A nanobody against a DUF2584 domain-containing protein: mutations at the interface

The target is a DUF2584 domain-containing protein from Piscibacillus halophilus, possibly one domain of it: MPTPLTMEWRIVTNGDEKRIKEDHDIFEITFDGYKLFPIDETVEVVRKPGYDKKGVAKVVKLVFENQQTICHYQLISLRSVN
The binder is a nanobody, and this is its starting sequence: QVQLQESGGGLVQAGGSLRVSCAASGRIRFFETNAWFRQAPGKEREFLAAMLLLEDDKYGDSVRGRFTISRDYAKNSVDLQLDGLRPEDTAVYYCAASLDFSDSLAEEEFQYWGQGTQVTVSS

Residues are numbered sequentially along each chain shown, so the nanobody numbers follow no antibody scheme. Every structure and every outcome below is computed by a prediction model; no assay has measured any of them.

Where does the nanobody sit? It covers a patch with two characters. One part is greasy, built from the target's Phe27, Val45, Leu75, Ile76 and Leu78. Around it lie charged loops carrying Glu17, Arg19, Glu22, Asp23, Asp25, Arg47, Lys53 and Lys54. In the starting model, the binder's Phe30 in CDR1 and Leu53 in CDR2 cover the greasy strands, and Leu54 in CDR2 rests on Val45 and Lys54. The binder's Glu32 and Glu55 form salt bridges with the target's Arg47, Asp57 pairs with Lys53, and Arg27 pairs with Asp23. In CDR3, Leu99 lies against Arg19 and Glu22.

Each mutant below is made from the running best, which is the starting design at first, and is compared with it.

1. What happens when Glu32 to Gln, in CDR1, is combined with Glu109 to Lys, in CDR3?
Result: This pair is predicted to bind better, and both mutations are carried forward. Glu32 holds a salt bridge with the target's Arg47, while Gln32 only grazes Arg47 and Arg19. Residue 109 has no steady contact before or after. Backbone hydrogen bonds from Leu52 and Glu55 to the target's Lys53 also disappear, so the contacts do not explain the gain, and neither mutation can be credited alone.

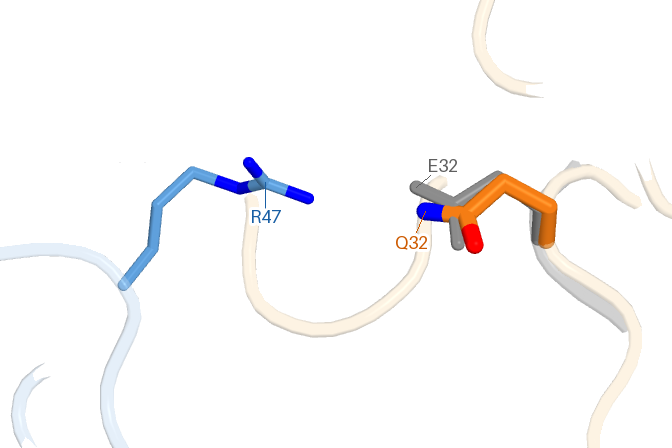
Close-up of Glu32 to Gln near the target's Arg47, with the old side chain in gray, the new one in orange and the target in blue. These views use one predicted model apiece and draw its polar contacts as dashes; only those that persist from model to model count as bonds in the text.

2. Can CDR2 take a larger aromatic side chain, Leu54 to Phe, alongside Asp100 to Gln in CDR3?
Result: The mutant ranks worse, so the running best stays as it is. Leu54 rests on the target's Val45 and Lys54; Phe54 keeps both and adds Gly55, Leu75 and Leu78. Gln100, like Asp100, finds no steady partner. More greasy contact does not bring a better prediction here, and the contacts offer no clear reason.

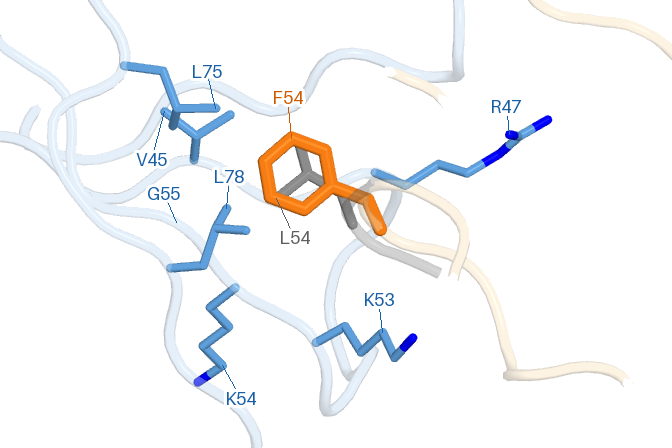
Close-up of Leu54 to Phe, with the target's Val45, Arg47, Lys53, Lys54, Gly55, Leu75 and Leu78 drawn.

3. What do two neighboring CDR3 mutations, Asp100 to Gln and Phe101 to Tyr, do together?
Result: They are predicted to be advantageous, and both join the running best. Asp100 has no steady contact, whereas Gln100 lies on the target's Arg19 and its side chain hydrogen-bonds to that residue's backbone. Phe101 merely grazes Arg47; Tyr101 settles against Gly15 and Arg47. Gln32 now hydrogen-bonds to Glu17 and Arg47. These polar contacts probably help, though the two mutations are not separated.

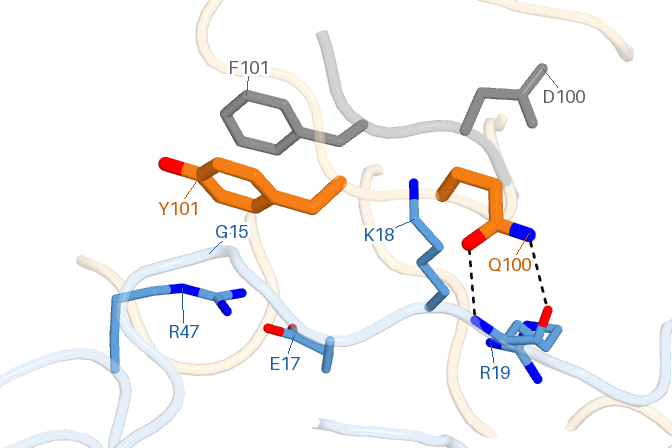
Close-up of Asp100 to Gln and Phe101 to Tyr, with the target's Gly15, Glu17, Lys18, Arg19 and Arg47 drawn.

4. How does Leu54 to Phe, in CDR2, fare when paired with Ala106 to Gly in CDR3?
Result: The pair is predicted to bind worse and is not kept. Leu54 now touches the target's Val45, Val46, Arg47 and Lys54. Phe54 gives up Val46 but reaches Gly55, Leu75 and Leu78. Residue 106 makes no steady contact in either form. Nothing at the interface accounts for the drop; glycine may loosen the CDR3 loop, but that is only an inference.

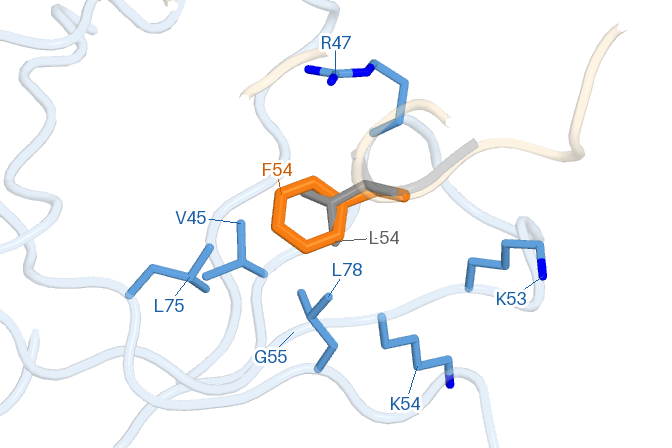
Close-up of Leu54 to Phe beside the target's Val45, Arg47, Lys53, Lys54, Gly55, Leu75 and Leu78.

5. What follows from Ile28 to Gln and Arg29 to Leu in CDR1, together with Leu53 to Ile in CDR2?
Result: The mutant ranks worse, and the running best is unchanged. Ile28 lies on the target's Glu22 and Asp23, but Gln28 only brushes Asp25. Arg29 bonds through its backbone to Asp25 and through its side chain to the backbone of Ile76; Leu29 loses both and rests on Asp23 and His24. Ile53 keeps Leu78 but loses Leu75 and the backbone bond to Arg47. A likely factor is that leucine's side chain cannot replace arginine's hydrogen bond, though three mutations share the result.

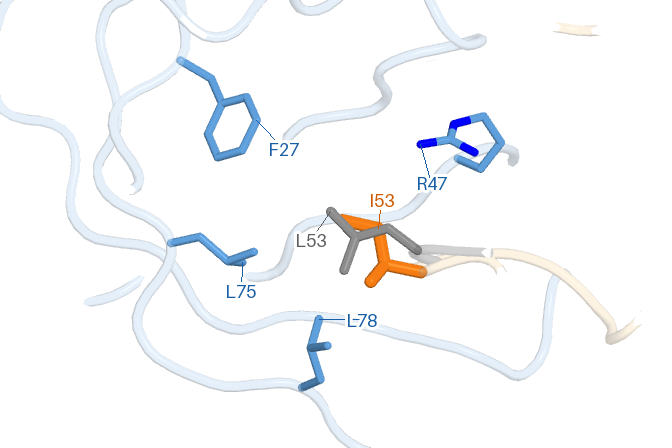
Close-up of Leu53 to Ile, with the target's Phe27, Arg47, Leu75 and Leu78 drawn.

6. What if Leu54 to Phe comes with its CDR2 neighbor changed too, Asp56 to Gly?
Result: This mutant is predicted to bind much worse and is dropped. Phe54 again trades the target's Val46 for Gly55, Leu75 and Leu78. Asp56 makes only slight contact with Lys53, and so does Gly56. Losing a negative charge near a lysine may hurt, but the listed contacts do not account for so large a fall.

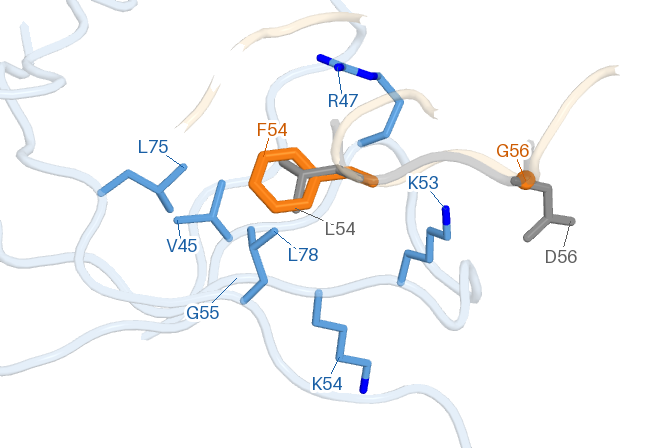
Close-up of Leu54 to Phe and Asp56 to Gly, with the target's Val45, Arg47, Lys53, Lys54, Gly55, Leu75 and Leu78 drawn.

7. Does adding a hydroxyl in CDR1, Phe30 to Tyr, matter when CDR3 also changes, Gln100 to Glu?
Result: The pair is predicted to be tolerated, ranking about level, and the running best stays. Tyr30 keeps every contact of Phe30: backbone bonds to the target's Arg19 and Asp25, and packing over Asp25, Leu75, Ile76, Ser77 and Leu78. Glu100 loses the hydrogen bond to Arg19's backbone and only skims Glu17, Lys18 and Arg19. The similar shape of the two aromatics probably explains why residue 30 holds its place.

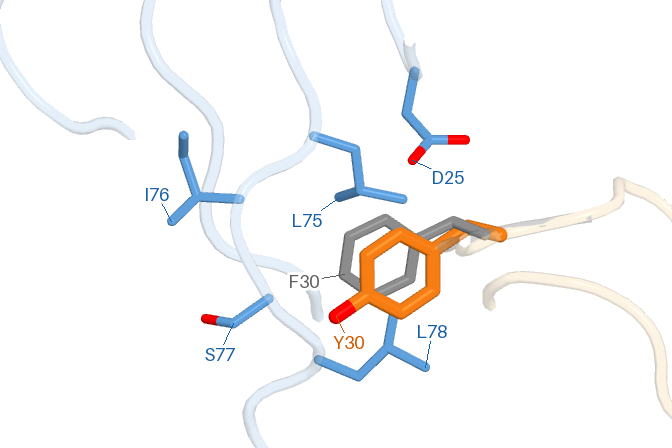
Close-up of Phe30 to Tyr over the target's Asp25, Leu75, Ile76, Ser77 and Leu78.

8. Can acids stand in at Arg29 to Glu, in CDR1, and Leu53 to Asp, in CDR2, with Phe31 to Met between them?
Result: The mutant is predicted to bind worse and goes no further. Glu29 keeps the backbone bond to the target's Asp25 but loses the side-chain bond to Ile76's backbone, and its negative charge now sits close to Asp25. Met31 only skims Arg19, as Phe31 does. Asp53 keeps its backbone bond to Arg47 and its contact with Leu78 but loses Leu75. Repulsion between the two acids is one plausible cause.

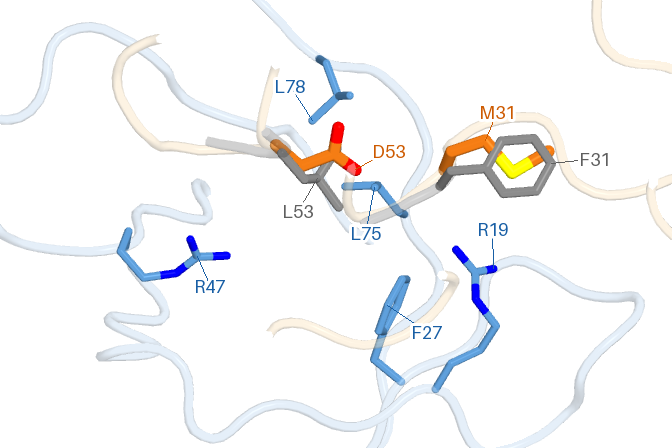
Close-up of Leu53 to Asp and Phe31 to Met, with the target's Arg19, Phe27, Arg47, Leu75 and Leu78 drawn.

9. What is the effect of a positive charge in CDR1, Ile28 to Arg, with a trimmed side chain in CDR2, Leu54 to Val?
Result: Together they are predicted to be badly damaging, and the running best stands. Ile28 lies on the target's Glu22 and Asp23. Arg28 touches Asp23 and bonds to Glu22's backbone, but also crowds Arg19, another positive charge. Val54 loses Val46 while keeping Val45, Arg47 and Lys54. Gln32's bonds to Glu17 and Arg47 vanish as well. Like charges at Arg19 may contribute, but the mutations are not separated.

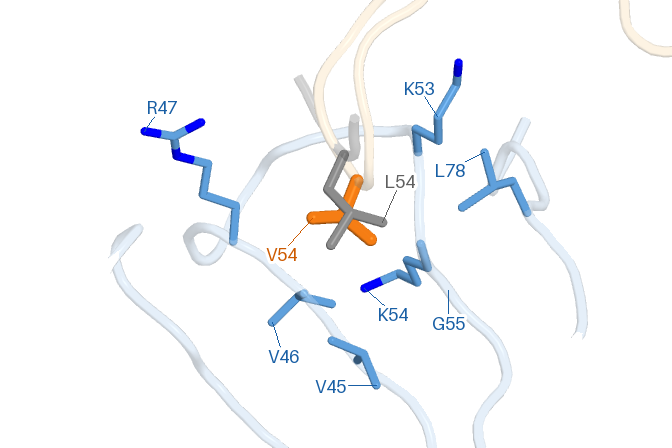
Close-up of Leu54 to Val, with the target's Val45, Val46, Arg47, Lys53, Lys54, Gly55 and Leu78 drawn.

10. How does CDR2 respond to two polar replacements, Leu53 to Gln and Leu54 to Arg, with Gln100 to Asn in CDR3?
Result: This mutant ranks far worse and is set aside. In the running best, Leu53 covers the target's Leu75 and Leu78, Leu54 covers Val45 and Val46, and Gln100 bonds to Arg19's backbone. The model finds no dependable placement for the replacements, so their contacts cannot be read. Putting polar and charged groups on a greasy surface is a reasonable suspect.

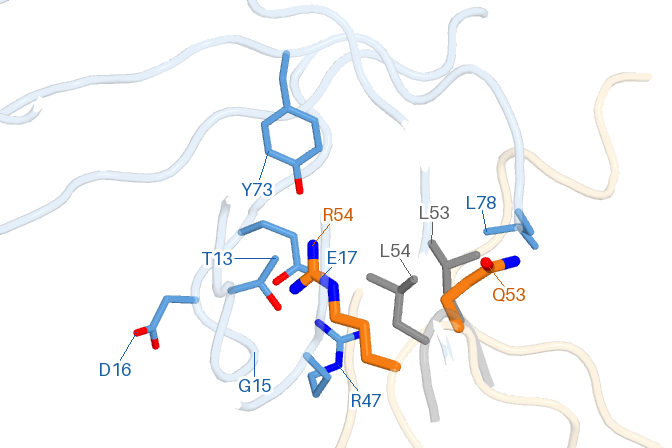
Close-up of Leu54 to Arg and Leu53 to Gln, with the mutant laid onto the earlier design's pose and the target's Thr13, Gly15, Asp16, Glu17, Arg47, Tyr73 and Leu78 drawn.

11. What do two new rings bring, Arg29 to His in CDR1 and Asp56 to Tyr in CDR2?
Result: The mutant is predicted to bind worse, so neither mutation is kept. His29 keeps the backbone bond to the target's Asp25 but not the side-chain bond to Ile76's backbone. Tyr56 gains plenty, lying on Tyr51, Asp52 and Lys53 and hydrogen-bonding to Asp52, where Asp56 only grazes Lys53. Meanwhile Gln32 loses its bonds to Glu17 and Arg47. The new contacts evidently do not make up for what is lost elsewhere.

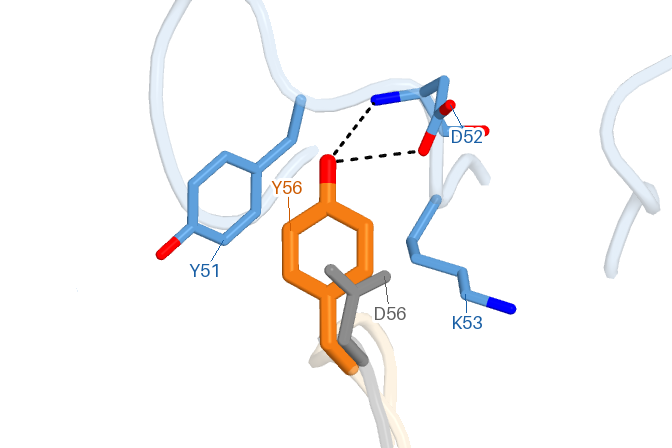
Close-up of Asp56 to Tyr, with the target's Tyr51, Asp52 and Lys53 drawn.

12. What happens with Ile28 to Pro in CDR1 and two CDR3 mutations, Leu99 to Phe and Tyr101 to Leu?
Result: The three are predicted to bind much worse, and the running best holds. Pro28 loses Ile28's contacts with the target's Glu22 and Asp23. Phe99 still covers Arg19 and Glu22 but lacks the backbone bond to Arg19. Leu101 loses Tyr101's hold on Gly15 and Arg47. Lost contact in both loops fits the result, without showing which mutation matters most.

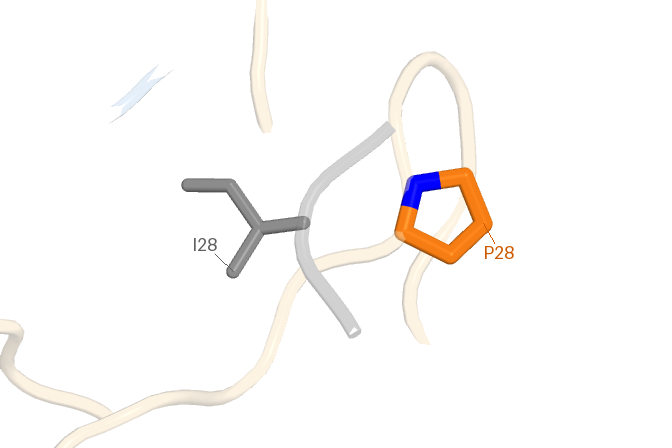
Close-up of Ile28 to Pro, with the old binder laid onto the new pose and no target residue close enough to be drawn.

13. What if CDR2 loses a side chain altogether, Leu54 to Gly, while CDR1 takes Phe31 to Tyr?
Result: The pair is predicted to be severely damaging and is rejected. Leu54 contacts the target's Val45, Val46, Arg47 and Lys54, while Phe31 only skims Arg19. Neither replacement is placed reliably. Glycine has no side chain to cover the greasy patch, which probably contributes.

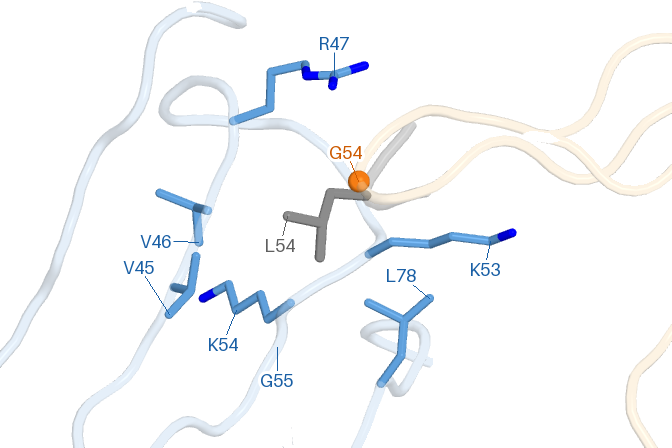
Close-up of Leu54 to Gly, with the target's Val45, Val46, Arg47, Lys53, Lys54, Gly55 and Leu78 drawn.

14. Can Leu53 to Asp, in CDR2, work beside a smaller CDR3 residue, Leu99 to Ala?
Result: The mutant ranks worse, and the running best remains. Asp53 keeps the backbone bond to the target's Arg47 but loses Leu75. Ala99 only skims Arg19, losing Leu99's packing on Glu22 and its backbone bond. Arg27 gains a salt bridge with Asp25, yet the backbone bonds of Arg29 and Phe30 to Asp25 are gone. A charge against leucines and a shortened side chain both plausibly cost something.

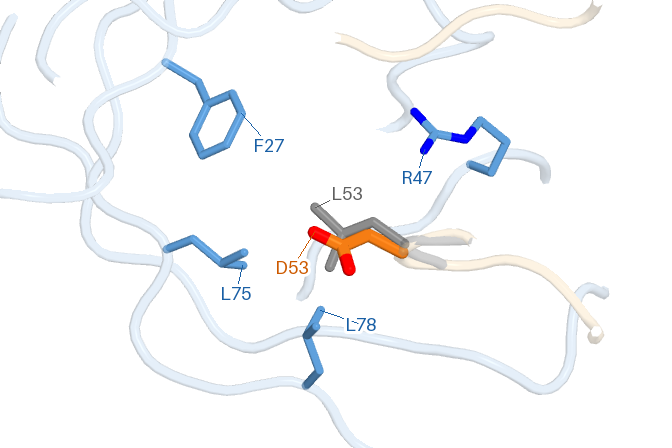
Close-up of Leu53 to Asp, with the target's Phe27, Arg47, Leu75 and Leu78 drawn.

15. How does Leu54 to Phe behave with Glu55 to Val beside it in CDR2 and Arg27 to His in CDR1?
Result: This mutant is predicted to bind much worse and is not adopted. Phe54 reaches the target's Gly55, Leu75 and Leu78 but leaves Val46 and Arg47. Val55 still touches Arg47 but cannot form Glu55's salt bridge with it. His27 rests on Asp23, which Arg27 only grazes. The missing negative charge opposite Arg47 is a likely contributor.

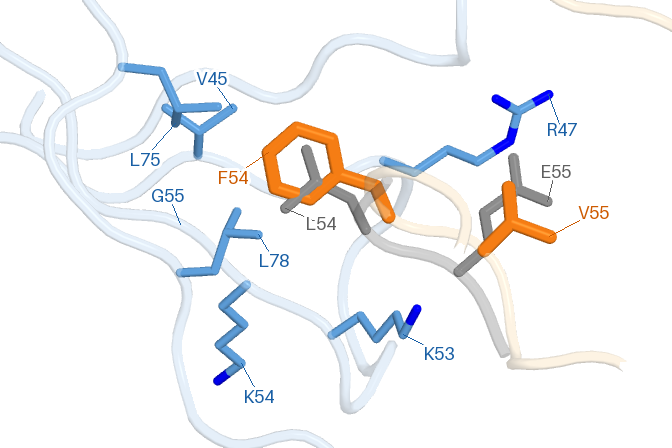
Close-up of Leu54 to Phe and Glu55 to Val, with the target's Val45, Arg47, Lys53, Lys54, Gly55, Leu75 and Leu78 drawn.

16. What do two new acids do, Ile28 to Asp in CDR1 and Leu54 to Asp in CDR2, with Arg27 to Lys?
Result: They are predicted to be highly damaging together, and the running best stays. Ile28 lies on the target's Glu22 and Asp23, and Leu54 on Val45, Val46, Arg47 and Lys54. None of the three new side chains has a trustworthy position. An acid at residue 28 would face acids on the target, a plausible source of trouble.

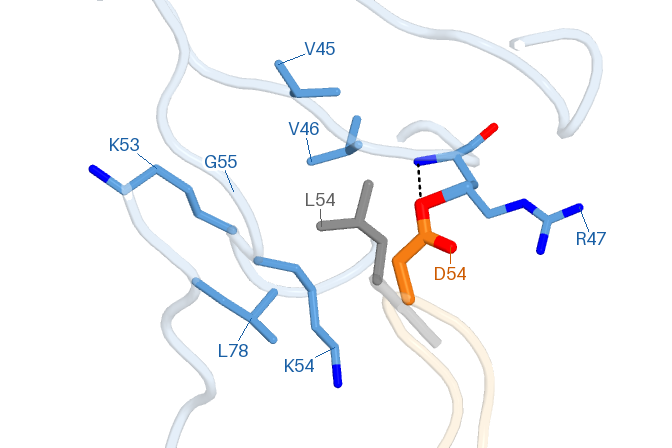
Close-up of Leu54 to Asp, with the target's Val45, Val46, Arg47, Lys53, Lys54, Gly55 and Leu78 drawn.

17. What if Leu54 to Phe, in CDR2, is joined by Thr33 to Ala in CDR1 and Ser98 to Met in CDR3?
Result: The mutant is predicted to bind better, and all three mutations are carried forward. Phe54 swaps the target's Val46 for Gly55, Leu75 and Leu78, keeping Val45, Arg47 and Lys54. Residues 33 and 98 have no steady contact before or after, and Leu99 loses its packing on Arg19. Phe54 makes these same contacts in mutants that rank worse, so it cannot take the credit alone; the partners may act within the nanobody itself.

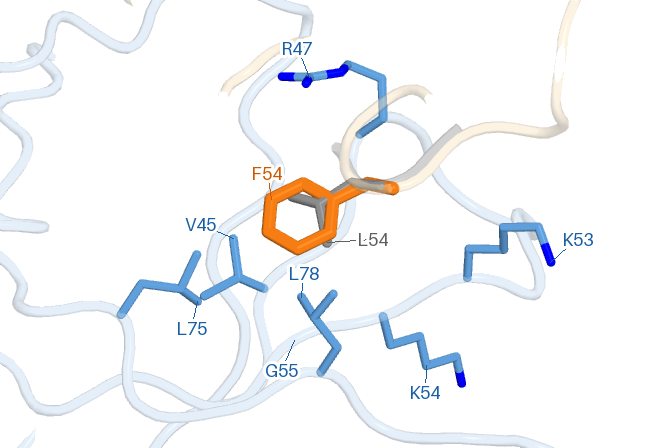
Close-up of Leu54 to Phe, with the target's Val45, Arg47, Lys53, Lys54, Gly55, Leu75 and Leu78 drawn.

18. Does a large aromatic suit CDR2 in Asp56 to Trp, with Phe31 to Gln in CDR1?
Result: The pair is predicted to bind worse, and the running best is kept. Asp56 now forms a salt bridge with the target's Lys53; Trp56 gives that up and lies over Asp52 and Lys53. Gln31 skims Arg19 just as Phe31 does. Arg27 gains a salt bridge with Asp23, while Gln100 loses Lys18. Losing the charge pair with Lys53 may explain part of the drop.

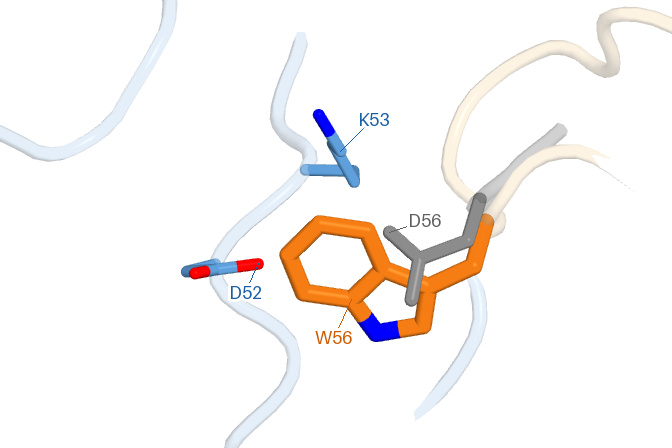
Close-up of Asp56 to Trp, with the target's Asp52 and Lys53 drawn.

Which design ends up best? It is the one carrying Glu32 to Gln, Thr33 to Ala, Leu54 to Phe, Ser98 to Met, Asp100 to Gln, Phe101 to Tyr and Glu109 to Lys, and it is predicted to bind far better than the start: QVQLQESGGGLVQAGGSLRVSCAASGRIRFFQANAWFRQAPGKEREFLAAMLLFEDDKYGDSVRGRFTISRDYAKNSVDLQLDGLRPEDTAVYYCAAMLQYSDSLAEEKFQYWGQGTQVTVSS

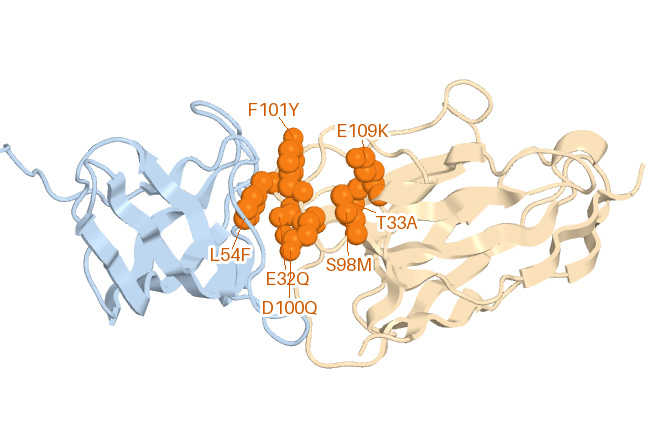
The whole final complex, with the target in pale blue, the binder in pale orange and the side chains that differ from the start as orange spheres.

What does this target want from a binder?

The predictions favor a greasy center. Phe30 covers the target's Leu75, Ile76 and Leu78, and tyrosine appears tolerated there. At residue 53 they favor leucine: isoleucine, aspartate and glutamine all appear in mutants that rank worse, though never alone. Residue 54 needs a sizeable greasy side chain. Phenylalanine is in the best design but also in several that rank worse, so its value seems to depend on its partners; valine, glycine, arginine and aspartate appear only in mutants that rank far worse.

Around that center, the predictions favor matched charges and polar side chains. Glu55 suits the target's Arg47, and Asp56 suits Lys53; glycine, tyrosine and tryptophan at 56 all come with worse rankings. Arg29 is worth keeping for its bond to Ile76's backbone. Gln32, Gln100 and Tyr101 serve the edge formed by Gly15, Glu17, Arg19 and Arg47. Ile28 and Leu99 are best left alone, since every mutant that changes either ranks worse.

What should be avoided? The predictions speak against acids facing the target's Glu22, Asp23 and Asp25, extra positive charge beside Arg19, and polar or missing side chains over the greasy strands. Added contact is no guarantee either, as Tyr56 shows. Most of these lessons come from mutations made together, so they are leanings to test one at a time.